# Substitutions in a nanobody designed against a mycobacterial nitroreductase

The target was a nitroreductase from an unclassified Mycobacterium.

Target sequence: MRPTLLKPYNKVIRPIAGRPHSPYALLEHVGRRTGRTYVTPVGAFPYEGGFVIGLSYGADVDWCRNLMASGRAALTWHGRTFSLERPEIIPMSPAVLQAVPSYFRLPARELKQFVWLHPPSA

Starting nanobody: QVQLQESGGGLVQAGGSLRLSCAASGYIGNLFLMGWYRQAPGKEREFVAAIIAIVTTVYADSVKGRFTISRDNAKNTVYLQMNSLKPEDTAVYYCAASPDIANPDFYWGQGTQVTVSS

Predicted starting complex, target first:
Amino acid sequence: MRPTLLKPYNKVIRPIAGRPHSPYALLEHVGRRTGRTYVTPVGAFPYEGGFVIGLSYGADVDWCRNLMASGRAALTWHGRTFSLERPEIIPMSPAVLQAVPSYFRLPARELKQFVWLHPPSA
Amino acid sequence: QVQLQESGGGLVQAGGSLRLSCAASGYIGNLFLMGWYRQAPGKEREFVAAIIAIVTTVYADSVKGRFTISRDNAKNTVYLQMNSLKPEDTAVYYCAASPDIANPDFYWGQGTQVTVSS
């Protein structure tokens, strides 16, 4: 199962996530059934005032479903924590591809969908 | 499938140095993450050092200032220069790689033993 398959990966990536200069961020999301807070390492990139996260295993992964249910997330990226809201599934597009750093664009072109996390309303 | 082959392990006295190498094959292009983890007997595998996005280096606090990670992108090879070695650095060192940030695949080498005697 996807959460079980990702558990060893997450443990390995977590020590390097959220740090300065790391493209791996730490995503805090609330379990839609448990109400508990989970922290998942994700690849995240600034986009339109918020962040985009690639959906390698599609939108049915637990962290994505949790975000859609709660409407909120916290993301620790480059040593800073951002409060984000209104998760939105968007398709790959030239605009999204430009938000991904050049050294990662070839792998990113194979993704069909991203989650866009918006900045808080001012 | 990514295949990783470590080399350079061995026996060394405390205060000495070793250089580990890990060559990757079976992947077209540059691997997004290449790095080193280690596992001492009876302990969980722990992070040592990594190069992310080809140029960004990250180190565990316990090795900062003593270990240096570097990468030859043309050869898809990562190196770990280990200086000022201590007995607590004794472990099997595993090379690790991840193809890209969006892909959760993670590959391990077979490991190379590093033994630091007092």

All structures and outcomes here were computed, and none was tested experimentally.

## Round 1: S98->A

The CDR3 substitution S98->A was predicted to bind worse than the starting design. Serine had only grazed target Y9, yet the variant could not be placed reliably. So faint a contact did not explain the loss.

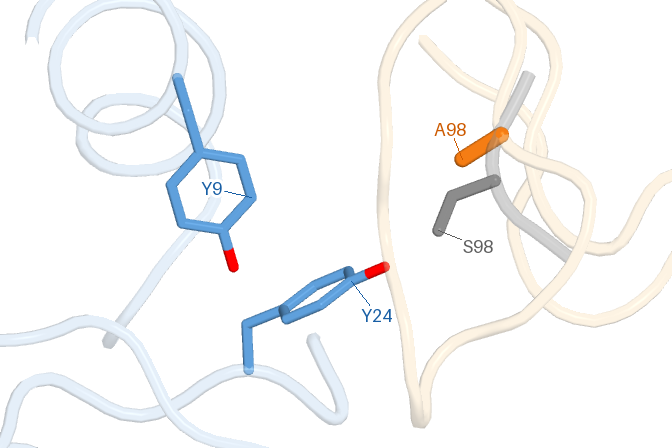
S98->A near target Y9 and Y24, with the old side chain gray, the new one orange and target residues blue. Only one of the repeated predictions is pictured each time, with dashes for its possible hydrogen bonds; only those that persist from model to model count as bonds in the text.

## Round 2: A53->S, D100->W, I101->Q, F106->K

Together, A53->S, D100->W, I101->Q and F106->K made predicted binding far worse, leaving no dependable pose. Binder I101 had rested against target P23, Y24, G43 and F104, and F106 against target Y9, V12 and I13. Polar replacements probably suited these greasy surfaces poorly, though no substitution was isolated.

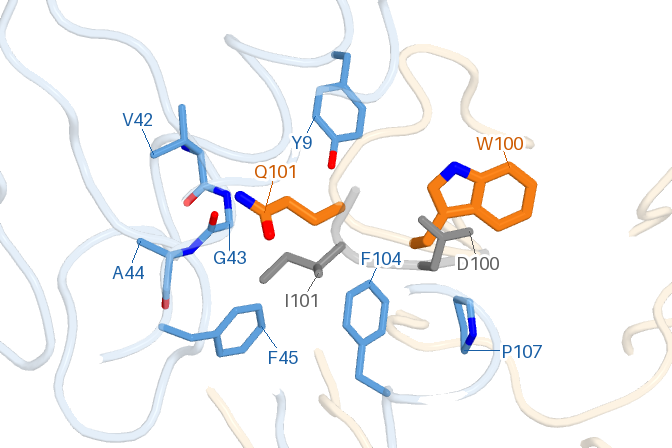
I101->Q and D100->W overlaid on the earlier pose, near target G43, F104 and P107.

## Round 3: I52->V, Y59->L, P104->L, F106->L

The variant with I52->V, Y59->L, P104->L and F106->L was predicted to bind worse, and its placement was uncertain. Binder I52 had touched target I16, P23 and Y24, while P104 and F106 both met target Y9. All the replacements were hydrophobic, suggesting that shape mattered too.

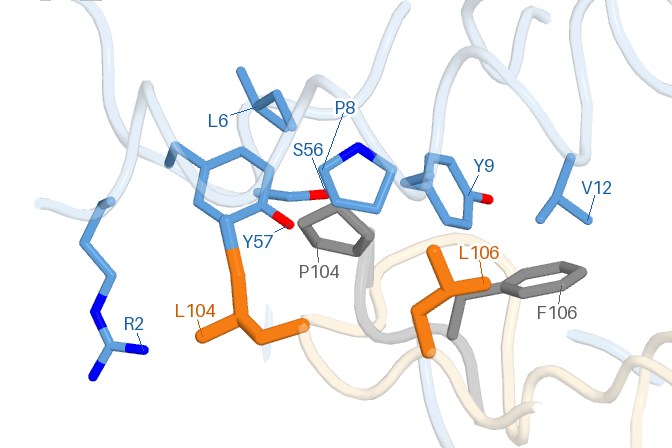
P104->L and F106->L near target Y9, V12 and Y57.

## Round 4: V58->F

V58->F in CDR2 was predicted to bind better and became the best design so far. Phenylalanine kept valine's contacts with target I16 and R19 and also reached S22. The larger ring probably covered this helix end and loop more fully, outweighing the packing lost between binder A102 and target F104.

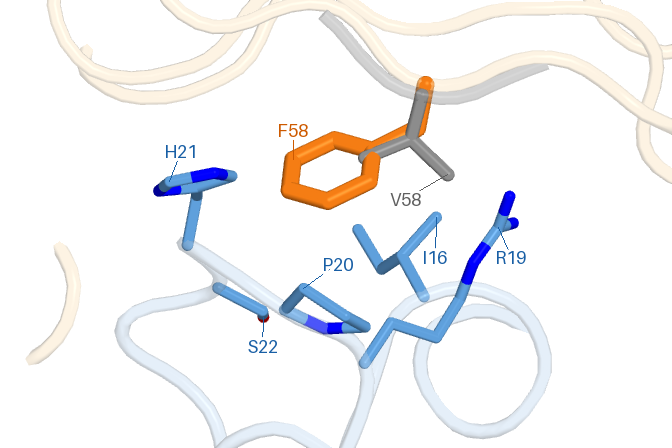
V58->F beside target I16, R19 and S22.

## Round 5: I54->G

With I54->G in CDR2, predicted binding was about the same, so the substitution was not kept. Neither residue touched the target consistently, which fitted a dispensable side chain. Binder P104 lost its contact with target Y9 at no apparent cost.

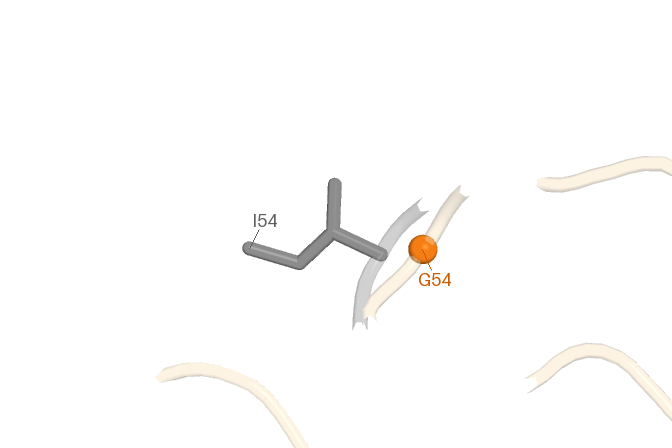
I54->G, with no target residue near enough to draw.

## Round 6: F32->H, T56->S, F58->I, A102->G

Combining F32->H, T56->S, F58->I and A102->G gave far worse predicted binding and no reliable placement. F32 in CDR1 had lain against target P23, Y24 and Y103, and binder F58 against target I16, R19 and S22. Replacing both phenyl rings may have weakened both patches at once.

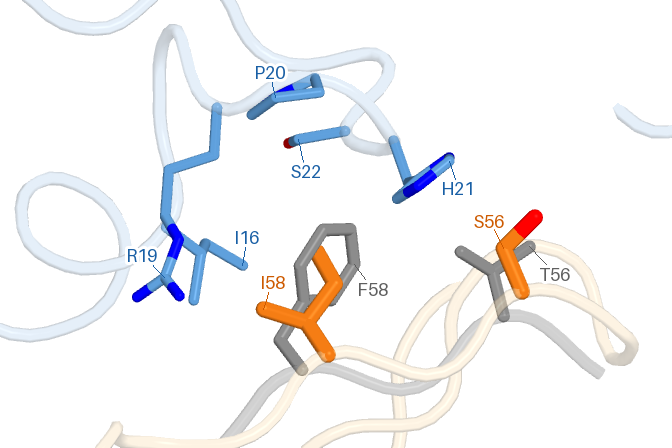
F58->I and T56->S near target I16, R19, H21 and S22.

## Round 7: F32->V, F58->Y, Y59->R, P104->N

A nanobody carrying F32->V, F58->Y, Y59->R and P104->N was predicted to bind far worse, with no convincing pose. Binder Y59 had made a backbone hydrogen bond to target R19, so arginine there may have brought like charges together. Altered packing at the other positions could equally have been responsible.

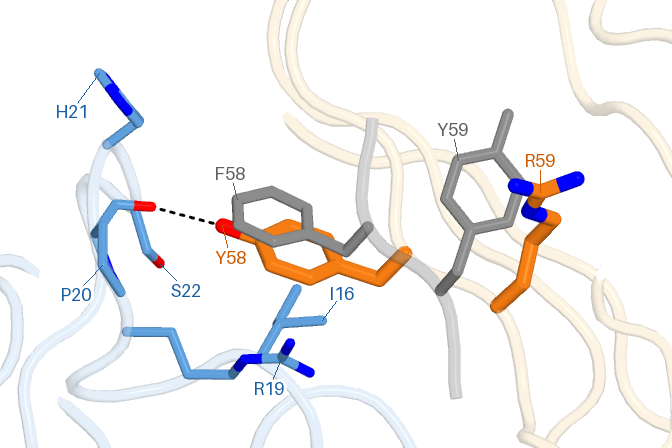
F58->Y and Y59->R near target I16, R19 and P20.

## Round 8: F32->Y

On its own, F32->Y was predicted to bind worse. The ring left target P23, Y24 and Y103 for F104 and P107. Tyrosine differs only by a hydroxyl, so the original niche may have lacked room or a hydrogen-bonding partner for it.

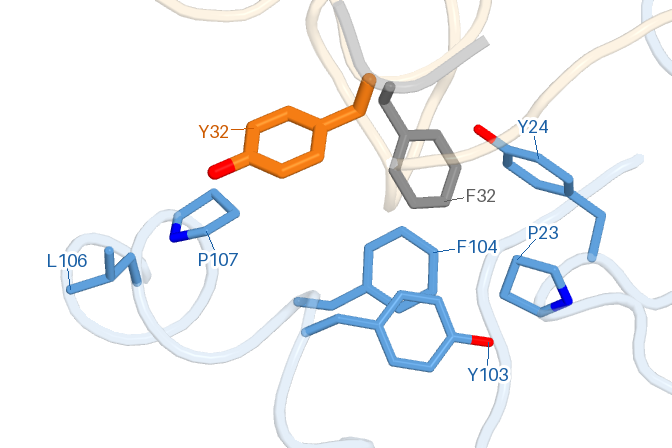
F32->Y among target P23, Y24, Y103, F104 and P107.

## Round 9: F32->I, F58->S, N103->Y, F106->S

Predicted binding was far worse after F32->I, F58->S, N103->Y and F106->S, and no trustworthy pose emerged. Serines replaced the binder rings that had covered target I16 and R19 on one side and Y9, V12 and I13 on the other. Lost hydrophobic surface was a plausible cause.

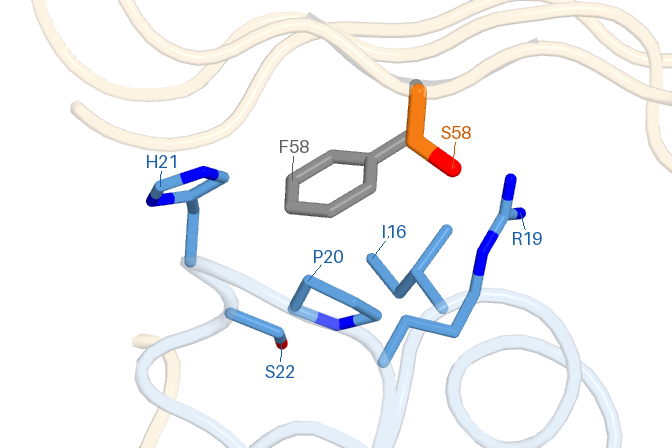
F58->S overlaid on the earlier pose, near target I16, R19 and S22.

## Round 10: I54->G, D100->G, I101->F, A102->D

The set I54->G, D100->G, I101->F and A102->D was predicted to bind better, and joined F58 in the best design so far. Binder F101 retained isoleucine's contacts with target P23, Y24, G43 and F104 and added F45 and Y103. At binder position 102, the backbone hydrogen bond moved from target S56 to Y57, and aspartate leaned on target F104. Neither glycine made a lasting contact.

Elsewhere, binder F58 gained target H21, while I52 lost target I16 and P104 lost target Y9. A ring settling among aromatic neighbours was an appealing explanation, but F101 was never tried alone.

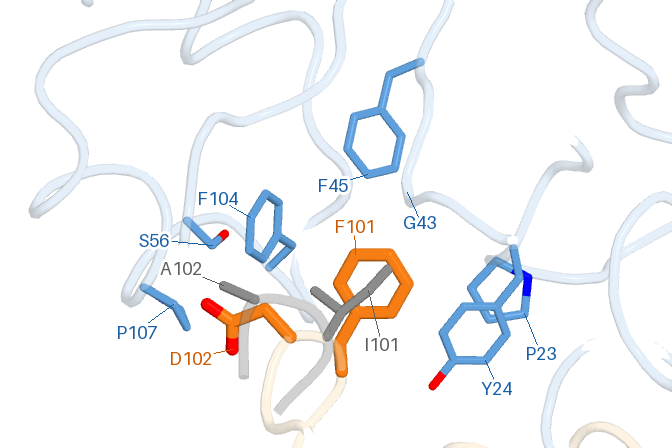
I101->F and A102->D near target Y24, F45, S56 and F104.

## Round 11: I52->D

I52->D in CDR2 was predicted to bind far worse than the round 10 design and could not be positioned with confidence. Isoleucine had sat against target P23 and Y24. Burying a carboxylate there would probably strip away its water without supplying a compensating charge.

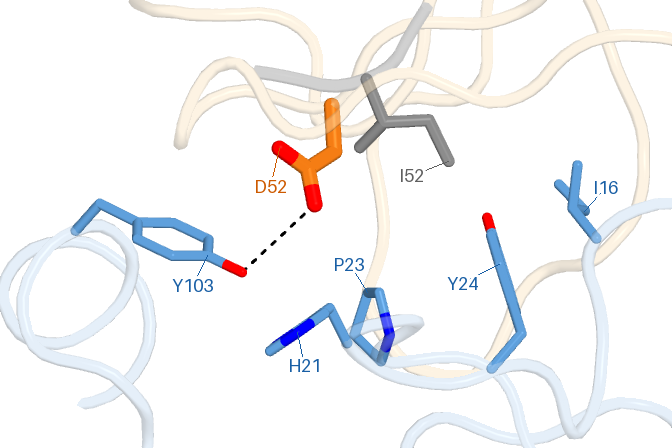
I52->D near target I16, P23 and Y24.

## Round 12: T56->V, S98->R, N103->H, F106->W

With T56->V, S98->R, N103->H and F106->W, the nanobody was predicted to bind far worse. Binder R98 reached target Y9 and Y24, and W106 added target I13. However, the nanobody shifted, separating its F32 from target Y103, F58 from H21 and F101 from F104. Extra bulk may have gained local contact at the expense of the overall fit.

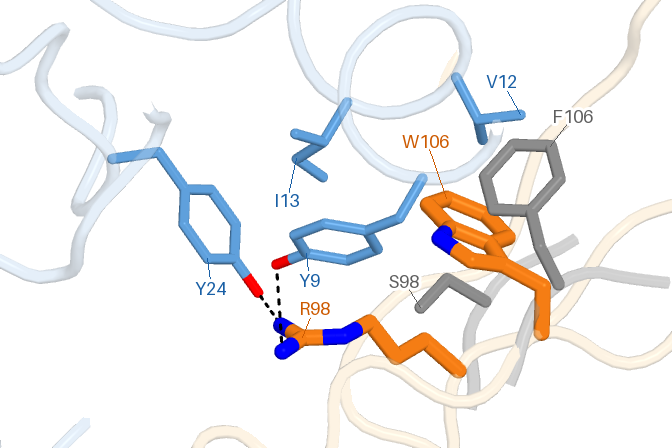
F106->W and S98->R near target Y9, V12, I13 and Y24.

## Round 13: F32->M

The single substitution F32->M made predicted binding far worse. Methionine touched target F104 in place of P23, Y24 and Y103. Despite some gains elsewhere, binder F58 lost target H21, and framework E44 lost its salt bridge to target K11. A flexible chain perhaps supported this arrangement less well than the ring had.

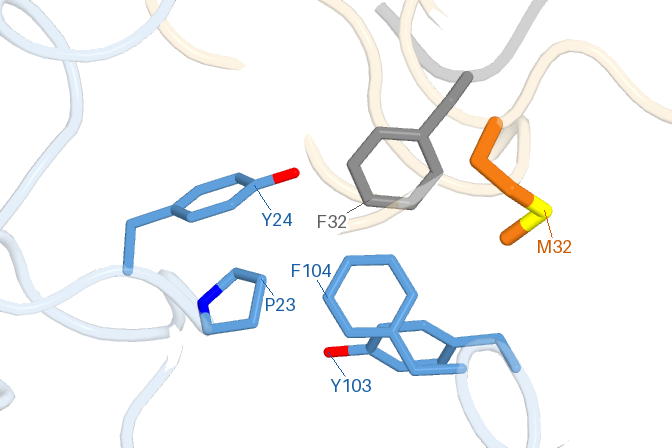
F32->M near target P23, Y24, Y103 and F104.

## Round 14: N103->P

N103->P in CDR3 was predicted to bind far worse. Asparagine had only brushed target Y9 and Y57. Proline pressed against Y9, but the nanobody moved, and its F32 lost target Y103 while F101 traded target P23 for L111. Proline's constrained backbone may have reshaped the loop.

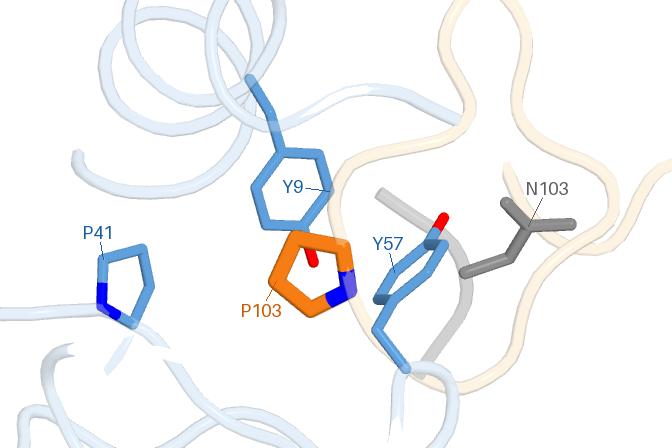
N103->P near target Y9, P41 and Y57, with the old binder overlaid on the new pose.

## Round 15: F58->V

The reversion F58->V gave far worse predicted binding. Phenylalanine had covered target I16, R19, H21 and S22, whereas valine ended up at target L106 and E110 in an altered pose. Together with round 4, this suggested that the ring helped hold the nanobody in position.

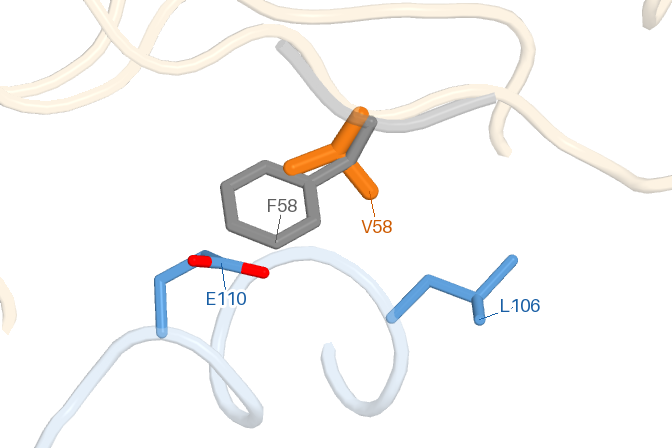
F58->V near target L106 and E110, with the old binder overlaid on the new pose.

## Round 16: L33->W, F58->E, F101->Y, F106->R

The combination of L33->W, F58->E, F101->Y and F106->R was predicted to bind far worse and had no settled pose. Charged residues replaced the binder rings against target I16 and against target Y9 and V12. That probably hurt, although the bulkier W33 or the hydroxyl of Y101 may have contributed.

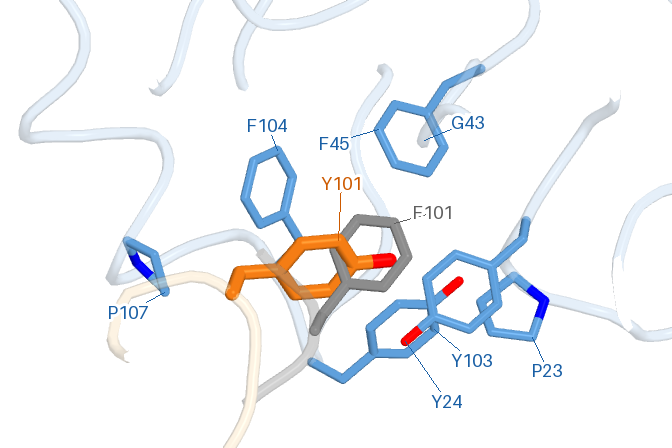
F101->Y overlaid on the earlier pose, near target Y24, F45, Y103 and F104.

## Round 17: G29->F, F32->I, P104->S, F106->V

After G29->F, F32->I, P104->S and F106->V, the nanobody was predicted to bind better and became the best design so far. In a shifted pose, binder I32 met target Y103 and F104, S104 met target Y9, and V106 kept target Y9 and V12. F29 made no consistent contact.

Binder I52 and A53 gained target Y103, and G100 formed a backbone hydrogen bond to target Y9. Meanwhile, binder E44 lost its salt bridge and F101 left target P23 and Y24. Smaller side chains may have let the nanobody reseat, but no single substitution could be credited.

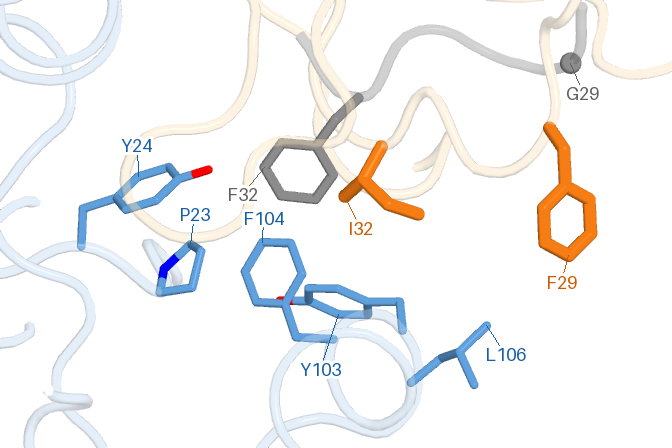
F32->I and G29->F, shown with target P23, Y24, Y103 and F104.

## Round 18: T56->L, Y59->N, N103->K, V106->T

Adding T56->L, Y59->N, N103->K and V106->T made predicted binding far worse. Binder L56 reached target Y103, but I32 and I52 lost it as the pose changed. Binder T106 held target V12 without Y9, and G100's hydrogen bond to Y9 disappeared. A looser grip on both target tyrosines was a likely cause.

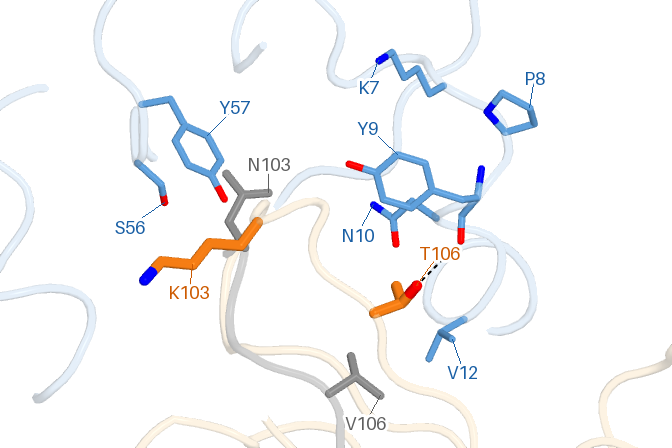
N103->K and V106->T near target Y9, V12 and Y57.

## Round 19: F58->Y, S98->Y, P99->I, N103->I

The variant bearing F58->Y, S98->Y, P99->I and N103->I was predicted to bind far worse. Binder Y58 gained hydrogen bonds to the backbone of target P20 and S22. Yet the nanobody moved, losing backbone hydrogen bonds from its Y59 to target R19 and from G100 and D102 to target Y9. The remodelled CDR3 may have cost more than the hydroxyl offered.

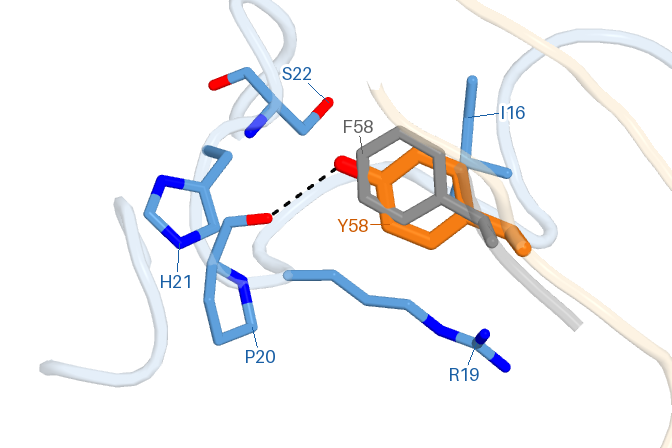
F58->Y beside target I16, R19, P20 and S22.

## The best design overall

The round 17 design finished on top and was predicted to bind far better than the start, with a confidently modelled interface. It carried G29->F, F32->I, I54->G, V58->F, D100->G, I101->F, A102->D, P104->S and F106->V.

Final sequence: QVQLQESGGGLVQAGGSLRLSCAASGYIFNLILMGWYRQAPGKEREFVAAIIAGVTTFYADSVKGRFTISRDNAKNTVYLQMNSLKPEDTAVYYCAASPGFDNSDVYWGQGTQVTVSS

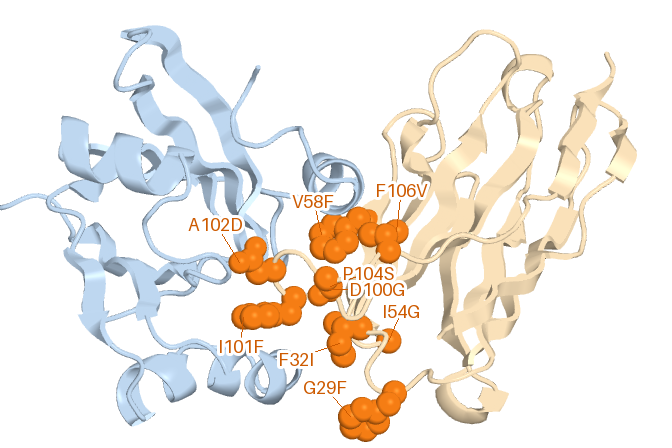
The final complex, with the target pale blue, the binder pale orange and side chains that differ from the start as orange spheres.

## What this target wanted from a binder

The predictions most clearly favored phenylalanine at binder position 58 (numbered sequentially along the chain), against target I16, R19, H21 and S22. They also favored hydrophobic I52 against target P23 and Y24. Framework Y37, F47 and W108 covered target V12, P15 and I16, but were never varied.

In CDR3, the support came from combined substitutions. It favored aromatic F101 against target F104, P107, A108 and L111, and a modest hydrophobic residue at 106 against target Y9 and V12. Binder G100 and D102 supplied backbone hydrogen bonds to target Y9. Binder position 32 depended on context: phenylalanine beat tyrosine and methionine, while isoleucine appeared in both a losing and a winning combination.

The predictions disfavored aspartate at binder position 52, valine at 58 and proline at 103, along with every combination that put a polar or charged residue at 106. New local contacts often failed to help when they came at the cost of established packing or backbone hydrogen bonds.